# Reshaping a minibinder against a YCII-related domain-containing protein

The starting design was an 86-residue minibinder that laid two helices against its target, a YCII-related domain-containing protein. No affinities or structures were measured; every pose and outcome here is a computed prediction.

Target sequence: MFIISLTYIVPLEELDKHMDAHVAYLKKYYAAEVFIMSGRKVPRTGGVIIAQADAKEILEKIIAEDPFHKHKLARFEITEFLASQSHPALKEVIR

Starting binder sequence: NNNGRRLTPEEREELEQMARHLRRYIRVARRNRRRVLRSMRRRGSSPEEIQRKRQFFEEAIEILRQDYRQVDAILEADRRLAAAAQ

Predicted structure:
């Protein structure tokens, strides 16, 4: 399991130009159950994505497809963790 | 079709791996669509809510298919160049 932390490094106006492409990118990886949950930080300095992938290397390639990565709009930090505990309802989507 | 340039072995392997992942993602997305829509009907979700979720999956699957077609076209072009060189 992975936590992907995005920190915006450009004004929100610049992000908004790429928002539709970013949403389309997220849509495909939600449908494939690679992305589990995501949202904006409070305050809106960036975002968080909870993800599953077979390896960090694979996830790094997936992250590189994000328009926010391709256009250098955010700094990305990846934390890997072992999901040893979870709410029972999440077992249907995790793995 | 990249002006006759062959893929390196590393480039080809990366694209082949990507094609395998995209095929898996499409398969998972179709299974996920069926599971989610069935669950929504069991919970009594409105027809409008079900249609919005159906559209979400249809769009996601089409994006994945387009990605796959792009990768496959590059691999096919390279295979033709390899055959022409023999």
């Amino acid at each position: 399991m992975f936590i992907i932390s995005l920190t915006y490094i450009v004004p929100l106006e610049e992000l908004d130009k790429h928002m539709d492409a970013h949403v389309a990118y997220l849509k495909k990886y939600y449908a494939a159950e690679v992305f589990i949950m995501s949202g904006r930080k409070v305050p809106r300095t960036g975002g968080v994505i909870i993800a599953q992938a077979d390896a960090k290397e694979i996830l790094e390639k997936i992250i590189a497809e994000d328009p926010f990565h391709k256009h250098k709009l955010a700094r990305f930090e990846i934390t890997e963790f072992l999901a040893s505990q979870s709410h029972p309802a999440l077992k249907e989507v995790i793995r | 079709n990249n002006n006759g340039r062959r893929l390196t072995p590393e480039e080809r392997e990366e694209l082949e791996q990507m094609a395998r992942h995209l095929r898996r993602y499409i398969r998972v997305a179709r299974r996920n669509r069926r599971r989610v829509l069935r669950s929504m009907r069991r919970r009594g979700s409105s027809p409008e809510e079900i249609q919005r979720k159906r559209q979400f999956f249809e769009e996601a699957i089409e994006i994945l298919r387009q990605d796959y077609r792009q990768v496959d076209a590059i691999l096919e072009a390279d295979r033709r160049l390899a055959a022409a060189a023999q």

The binder's first helix lay along target Y29 and A31 to V34 and reached target D54 and I58. Its second helix covered target A24, K27, K28 and A31. Each candidate changed the binder and was compared with the current lead, initially this design.

## 1. N32E + A60V + I63V

Binder N32 hydrogen-bonded to the backbone of target A31 and touched target E33. Binder A60 rested on target K27, and I63 on target A24 and K28. Compared with the current lead, the candidate produced far looser predicted binding. No reliable pose emerged. Glutamate may have sacrificed the hydrogen bond while repelling target E33, though the valines could have contributed.

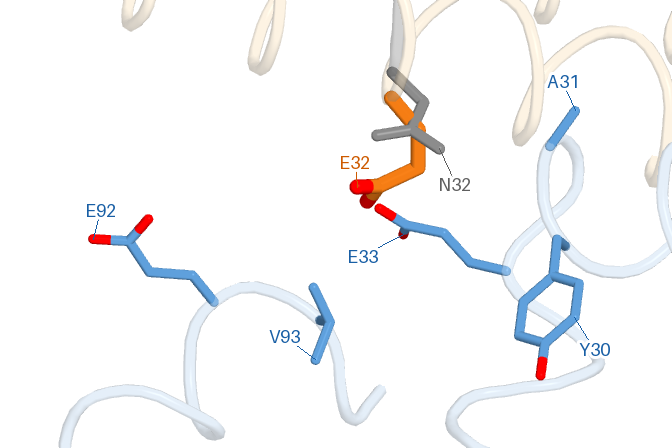
N32E overlaid on the earlier pose near target A31 and E33, with the old side chain gray, the new one orange and target residues blue. The close-ups each come from a single predicted structure, whose polar contacts are dashed; the text goes by what most predictions agree on, which may be fewer bonds.

## 2. Y25K + R35Y

Binder Y25 lay against target Y29, A32 and V34, while R35 formed a salt bridge with target E33. The model indicated a greatly weakened interface and could not place the binder convincingly. Putting a charge on a nonpolar patch and removing a salt bridge were both plausible costs.

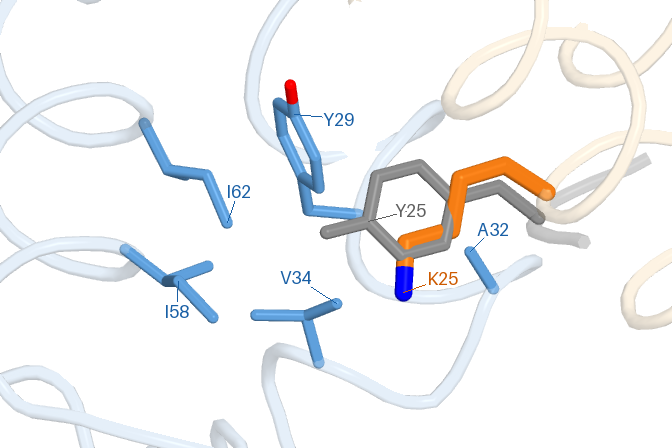
Y25K beside target Y29, A32 and V34.

## 3. Y25I + A29L + E59W

Binder Y25 covered the patch around target Y29, A29 touched target A31, and E59 paired with target K27. The changes appeared detrimental to predicted binding. The binder adopted a different pose, with I25 against target E57, L29 against target D54 and I58, and W59 against target K61 and I62. Added bulk may have disfavored the original fit.

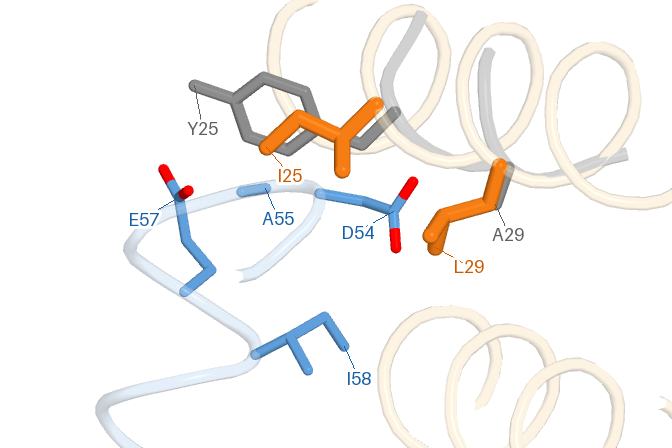
Y25I + A29L near target D54, E57 and I58, with the old binder overlaid on the new pose.

## 4. E14D + F57I

Binder E14 grazed target K61, and F57 rested on target A31. Predicted binding was worse than that of the current lead. D14 gained a salt bridge with target K61, but I57 made no lasting contact. Losing the ring over target A31 probably outweighed the new charge pair.

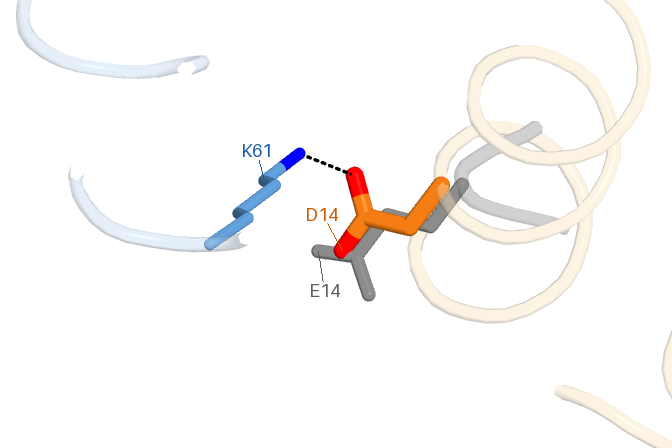
E14D beside target K61.

## 5. A29K + R35I + L64F

Binder A29 touched target A31, R35 paired with target E33, and L64 leaned on target K28. The expected effect on affinity was strongly detrimental. Without a dependable pose, crowding at 29 or 64 could not be distinguished from loss of the salt bridge.

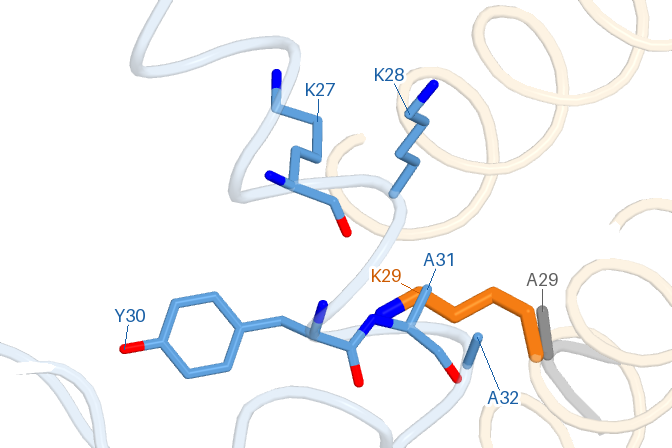
A29K overlaid on the earlier pose near target A31 and A32.

## 6. Q17N + F56R + D67S

Binder Q17 brushed target K61, F56 lay on target K27, and D67 paired with target K28 while sitting near the like-charged target E65. These changes produced much looser predicted binding than the current lead. No credible pose was found. Arginine beside one target lysine and loss of an acid beside the other probably suited this positive surface poorly.

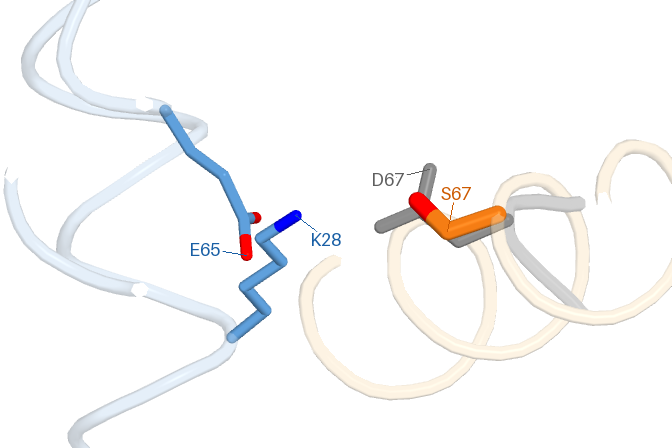
D67S overlaid on the earlier pose near target K28 and E65.

## 7. H21V + I63M

Binder H21 touched target I58, and I63 touched target A24 and K28. The model indicated a stronger interface, making this the current lead. V21 kept target I58 and M63 kept target K28, while binder M18 reached target K61 and Y25 reached target I62. A compact nonpolar residue at 21 may have let the first helix settle closer, although methionine's share was not isolated.

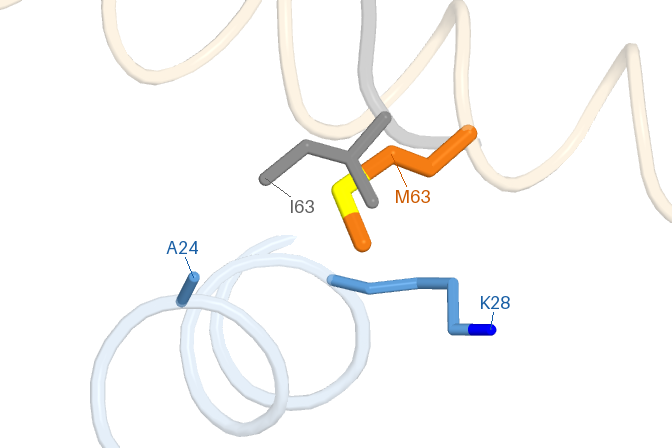
I63M beside target A24 and K28.

## 8. M18T + V28W + A29E

Binder M18 touched target K61, V28 touched target A32 and E33, and A29 touched target A31. The combination appeared highly detrimental to predicted binding. The binder had no reliable placement, perhaps because a large ring and an acid had entered a close-fitting stretch near target E33.

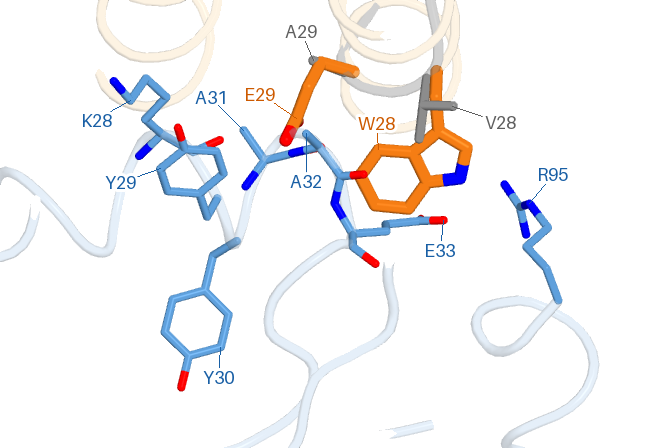
V28W + A29E overlaid on the earlier pose near target A31, A32 and E33.

## 9. R24L + V28A

Binder R24 formed a salt bridge with target D54, and V28 lay against target A32 and E33. Predicted binding was on par with that of the current lead, which was retained. L24 made no persistent contact, while A28 still touched target A32. The salt bridge seemed dispensable here, and a small side chain seemed sufficient at 28.

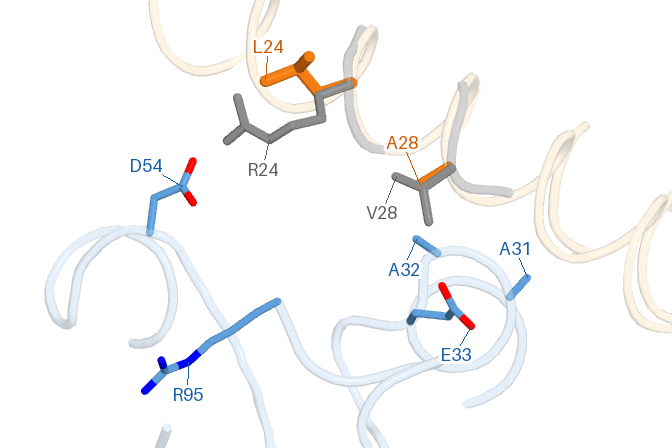
R24L + V28A near target A32, E33 and D54.

## 10. A29F + N32Y + D67Q

Binder A29 and N32 both met target A31, the latter through its backbone hydrogen bond, and D67 paired with target K28. The expected effect on affinity was severely detrimental. No trustworthy pose resulted. The rings may have crowded target A31, compounding the removal of the asparagine and the acid.

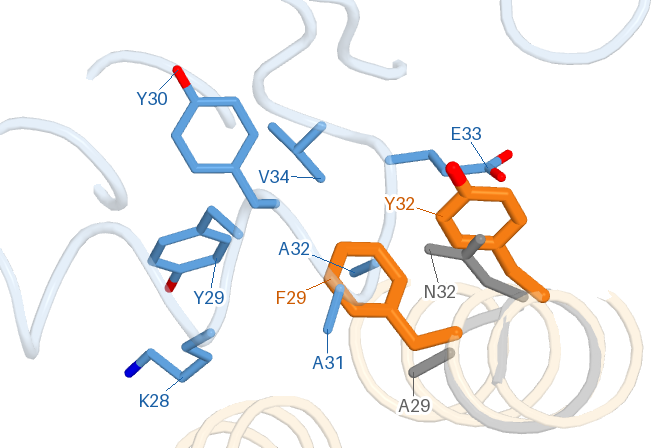
A29F + N32Y overlaid on the earlier pose near target A31 and E33.

## 11. Y25F + F56W + Q70N

Binder Y25 touched target Y29, A32, V34 and I62, F56 touched target K27, and Q70 had no regular partner. The candidate produced tighter predicted binding and became the current lead. F25 kept the same neighbors and N70 remained unengaged, whereas W56 spread across target K27, Y30 and A31. That broader coverage was a likely benefit, though shedding a hydroxyl at 25 may also have helped.

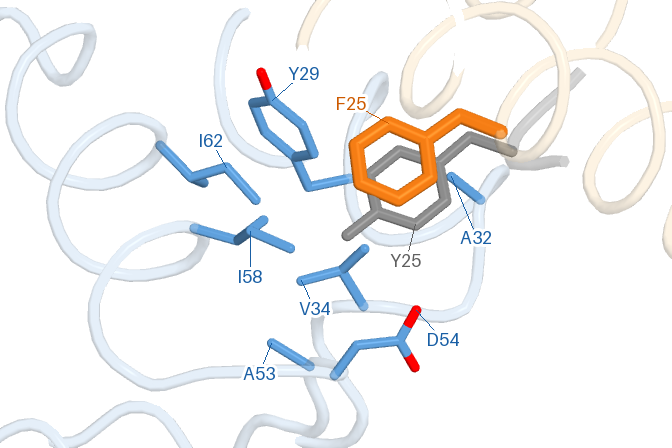
Y25F among target Y29, A32, V34 and I62.

## 12. F57L + A60L

Binder F57 rested on target A31, and A60 on target K27. The model indicated a much weaker interface and offered no convincing pose. Position 57 may have needed its flat ring, or position 60 may have lacked room for leucine.

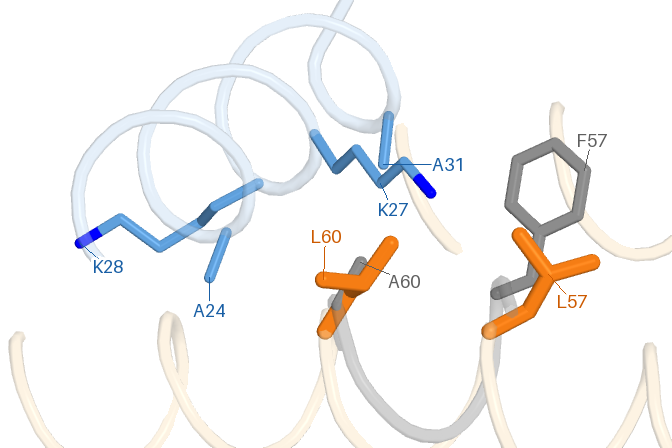
F57L + A60L near target K27 and A31.

## 13. F25Y + W56F + M63I

Binder F25 covered the patch around target Y29, W56 spanned target K27, Y30 and A31, and M63 touched target K28. Restoring the starting residues appeared very detrimental to predicted binding. Y25 and I63 kept the same partners, but F56 reached only target K27. This supported a role for tryptophan's breadth without isolating it.

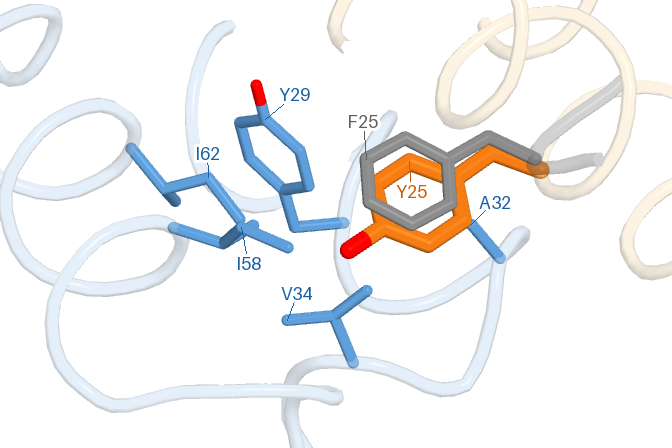
F25Y among target Y29, A32, V34 and I62.

## 14. V21I + F25V + F57Y

Binder V21 touched target I58, F25 touched target Y29, A32, V34 and I62, and F57 touched target A31. Predicted binding was better than that of the current lead, so all three changes were carried forward.

I21 extended across target I58, K61 and I62, V25 kept only target Y29 and A32, and Y57 stayed on target A31. Binder E14 gained a salt bridge with target K61, which Q17 also reached. Binder A29 gained target A32, while V28 lost target E33. Enlarging 21 while shrinking 25 may have seated the helix better.

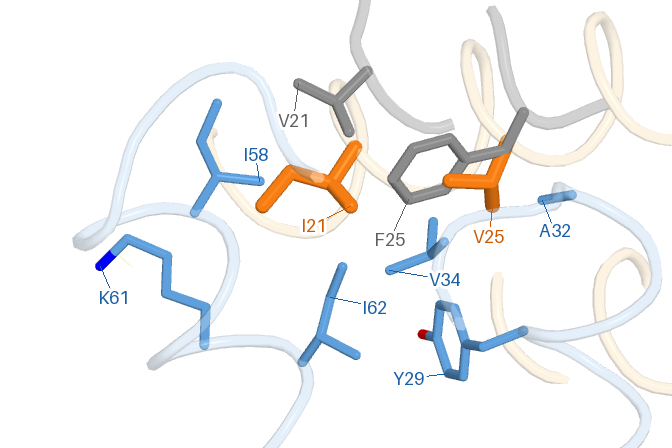
V21I + F25V near target Y29, A32, I58, K61 and I62.

## 15. W56L + E59Q + D67E

Binder W56 covered target K27, Y30 and A31, while E59 and D67 paired with target K27 and K28, respectively. The expected effect on affinity was strongly detrimental. Neither L56 nor Q59 held a contact, and binder A60 and M63 lost target K27, although M18 gained target K61. E67 kept its salt bridge but approached the acidic target E65. The second helix had probably lost its hold around target K27.

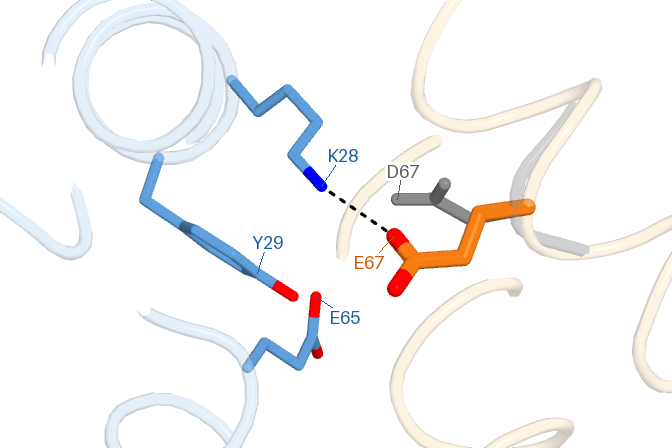
D67E near target K28 and E65.

## 16. I21T + L22Q + M63L

Binder I21 touched target I58, K61 and I62, L22 skimmed target Y29, and M63 spanned target A24, K27 and K28. The changes produced looser predicted binding than the current lead. T21 and Q22 disengaged, and L63 lost target K27. Binder Q17, R24 and V25 also lost target K61, D54 and Y29, respectively, suggesting that the polar replacements had loosened the first helix.

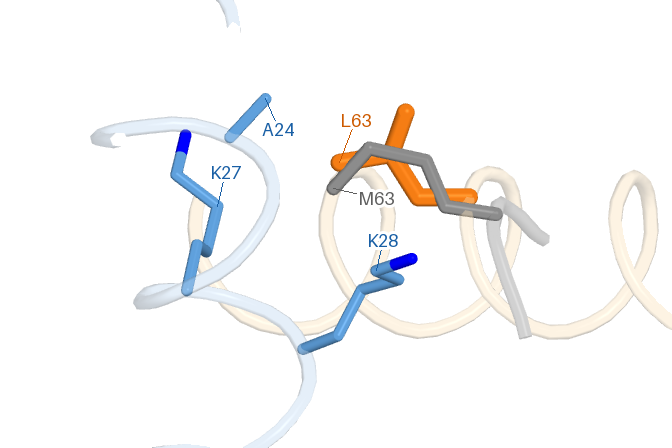
M63L beside target A24, K27 and K28.

## 17. R24N + V28W + N32K

Binder R24 paired with target D54, V28 touched target A32, and N32 hydrogen-bonded to the backbone of target A31. The model indicated a weaker interface. N24 lost its partner, W28 touched target A32 and V34, and K32 exchanged the hydrogen bond for a salt bridge with target E33. Since R24 had seemed dispensable earlier, bulk at 28 or the lost hydrogen bond was the likelier cost.

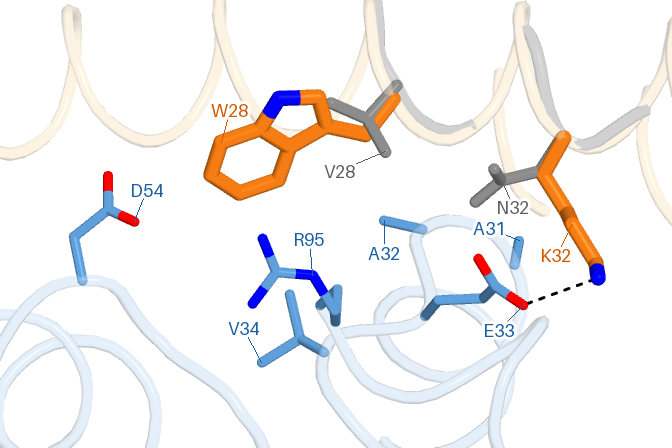
V28W + N32K near target A31, A32, E33 and V34.

## 18. V28N + R31L + L64M

Binder V28 touched target A32, R31 had no regular partner, and L64 leaned on target K28. The changes appeared inconsequential for predicted binding and were not kept. N28 only grazed target A32, L31 stayed unengaged, and M64 preserved the contact with target K28. Binder N32 gained a hydrogen bond to the backbone of target A32, while A29 lost that neighbor, perhaps an even trade.

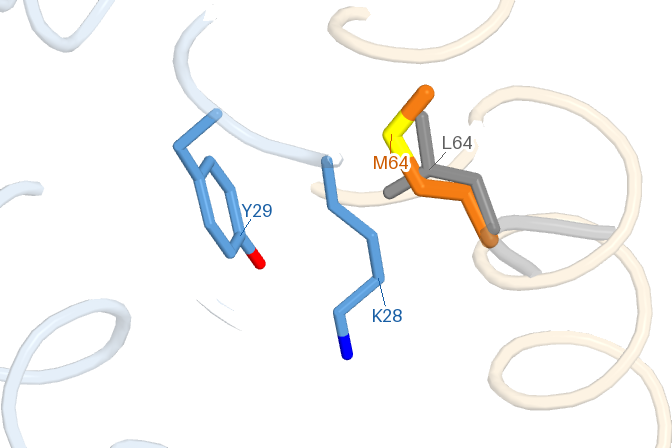
L64M beside target K28 and Y29.

## 19. I21P + V25Y + Y57F

Binder I21 covered target I58, K61 and I62, V25 touched target Y29 and A32, and Y57 rested on target A31. Predicted binding was far worse than that of the current lead. P21 lost its contacts, although Y25 added target V34 and I62 and F57 kept target A31. Binder V28 regained target E33, while A29 lost target A32. Proline, which disrupts helices, was the likeliest cause, since the other two replacements had served in earlier leads.

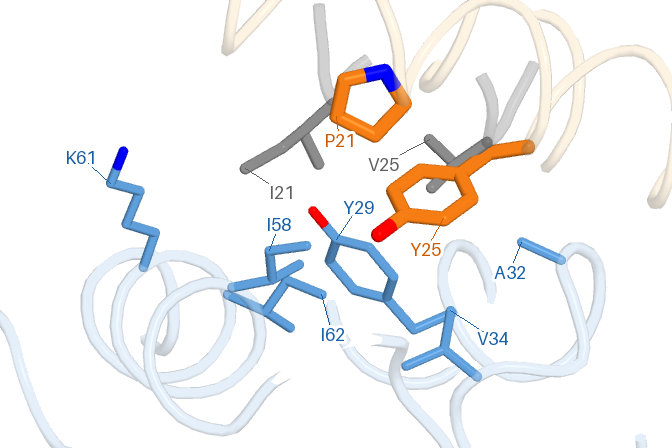
I21P + V25Y near target Y29, V34, I58 and I62.

## What the predictions favored

Candidate 14 was the best overall, with a confidently modelled interface and far better predicted binding than the start. It carried H21I + Y25V + F56W + F57Y + I63M + Q70N.

Final binder sequence: NNNGRRLTPEEREELEQMARILRRVIRVARRNRRRVLRSMRRRGSSPEEIQRKRQWYEEAIEMLRQDYRNVDAILEADRRLAAAAQ

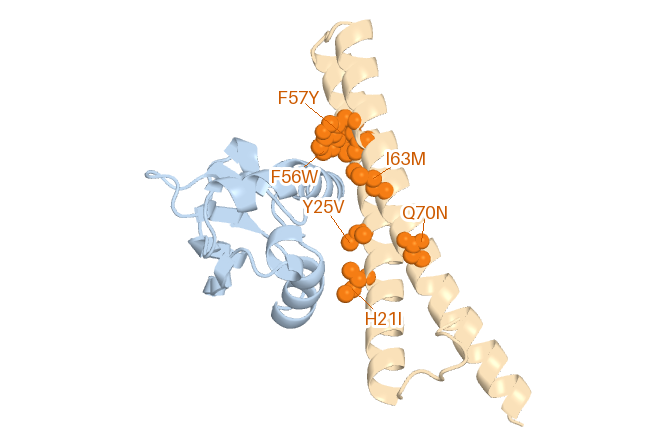
The final complex, with the target pale blue, the binder pale orange and side chains that differ from the start as orange spheres.

Because changes came in groups, each positional preference remained an inference. On the first helix, the predictions favored isoleucine at 21 against target I58, K61 and I62, paired with a compact nonpolar residue at 25. They also favored alanine at 29 and asparagine at 32 for the backbone of target A31. Binder E14 and Q17 engaged target K61, and R35 paired with target E33. Positions 24, 28, 31 and 64 tolerated some variation.

On the second helix, they favored tryptophan at 56 across target K27, Y30 and A31, an aromatic ring at 57, alanine at 60 and methionine at 63. Acids at 59 and 67 complemented target K27 and K28.

The predictions argued against enlarging 29 or 60, placing tryptophan at 28, putting threonine or proline at 21, and giving up the rings at 56 and 57. New salt bridges did not rescue candidates that had surrendered ring packing or the backbone hydrogen bond.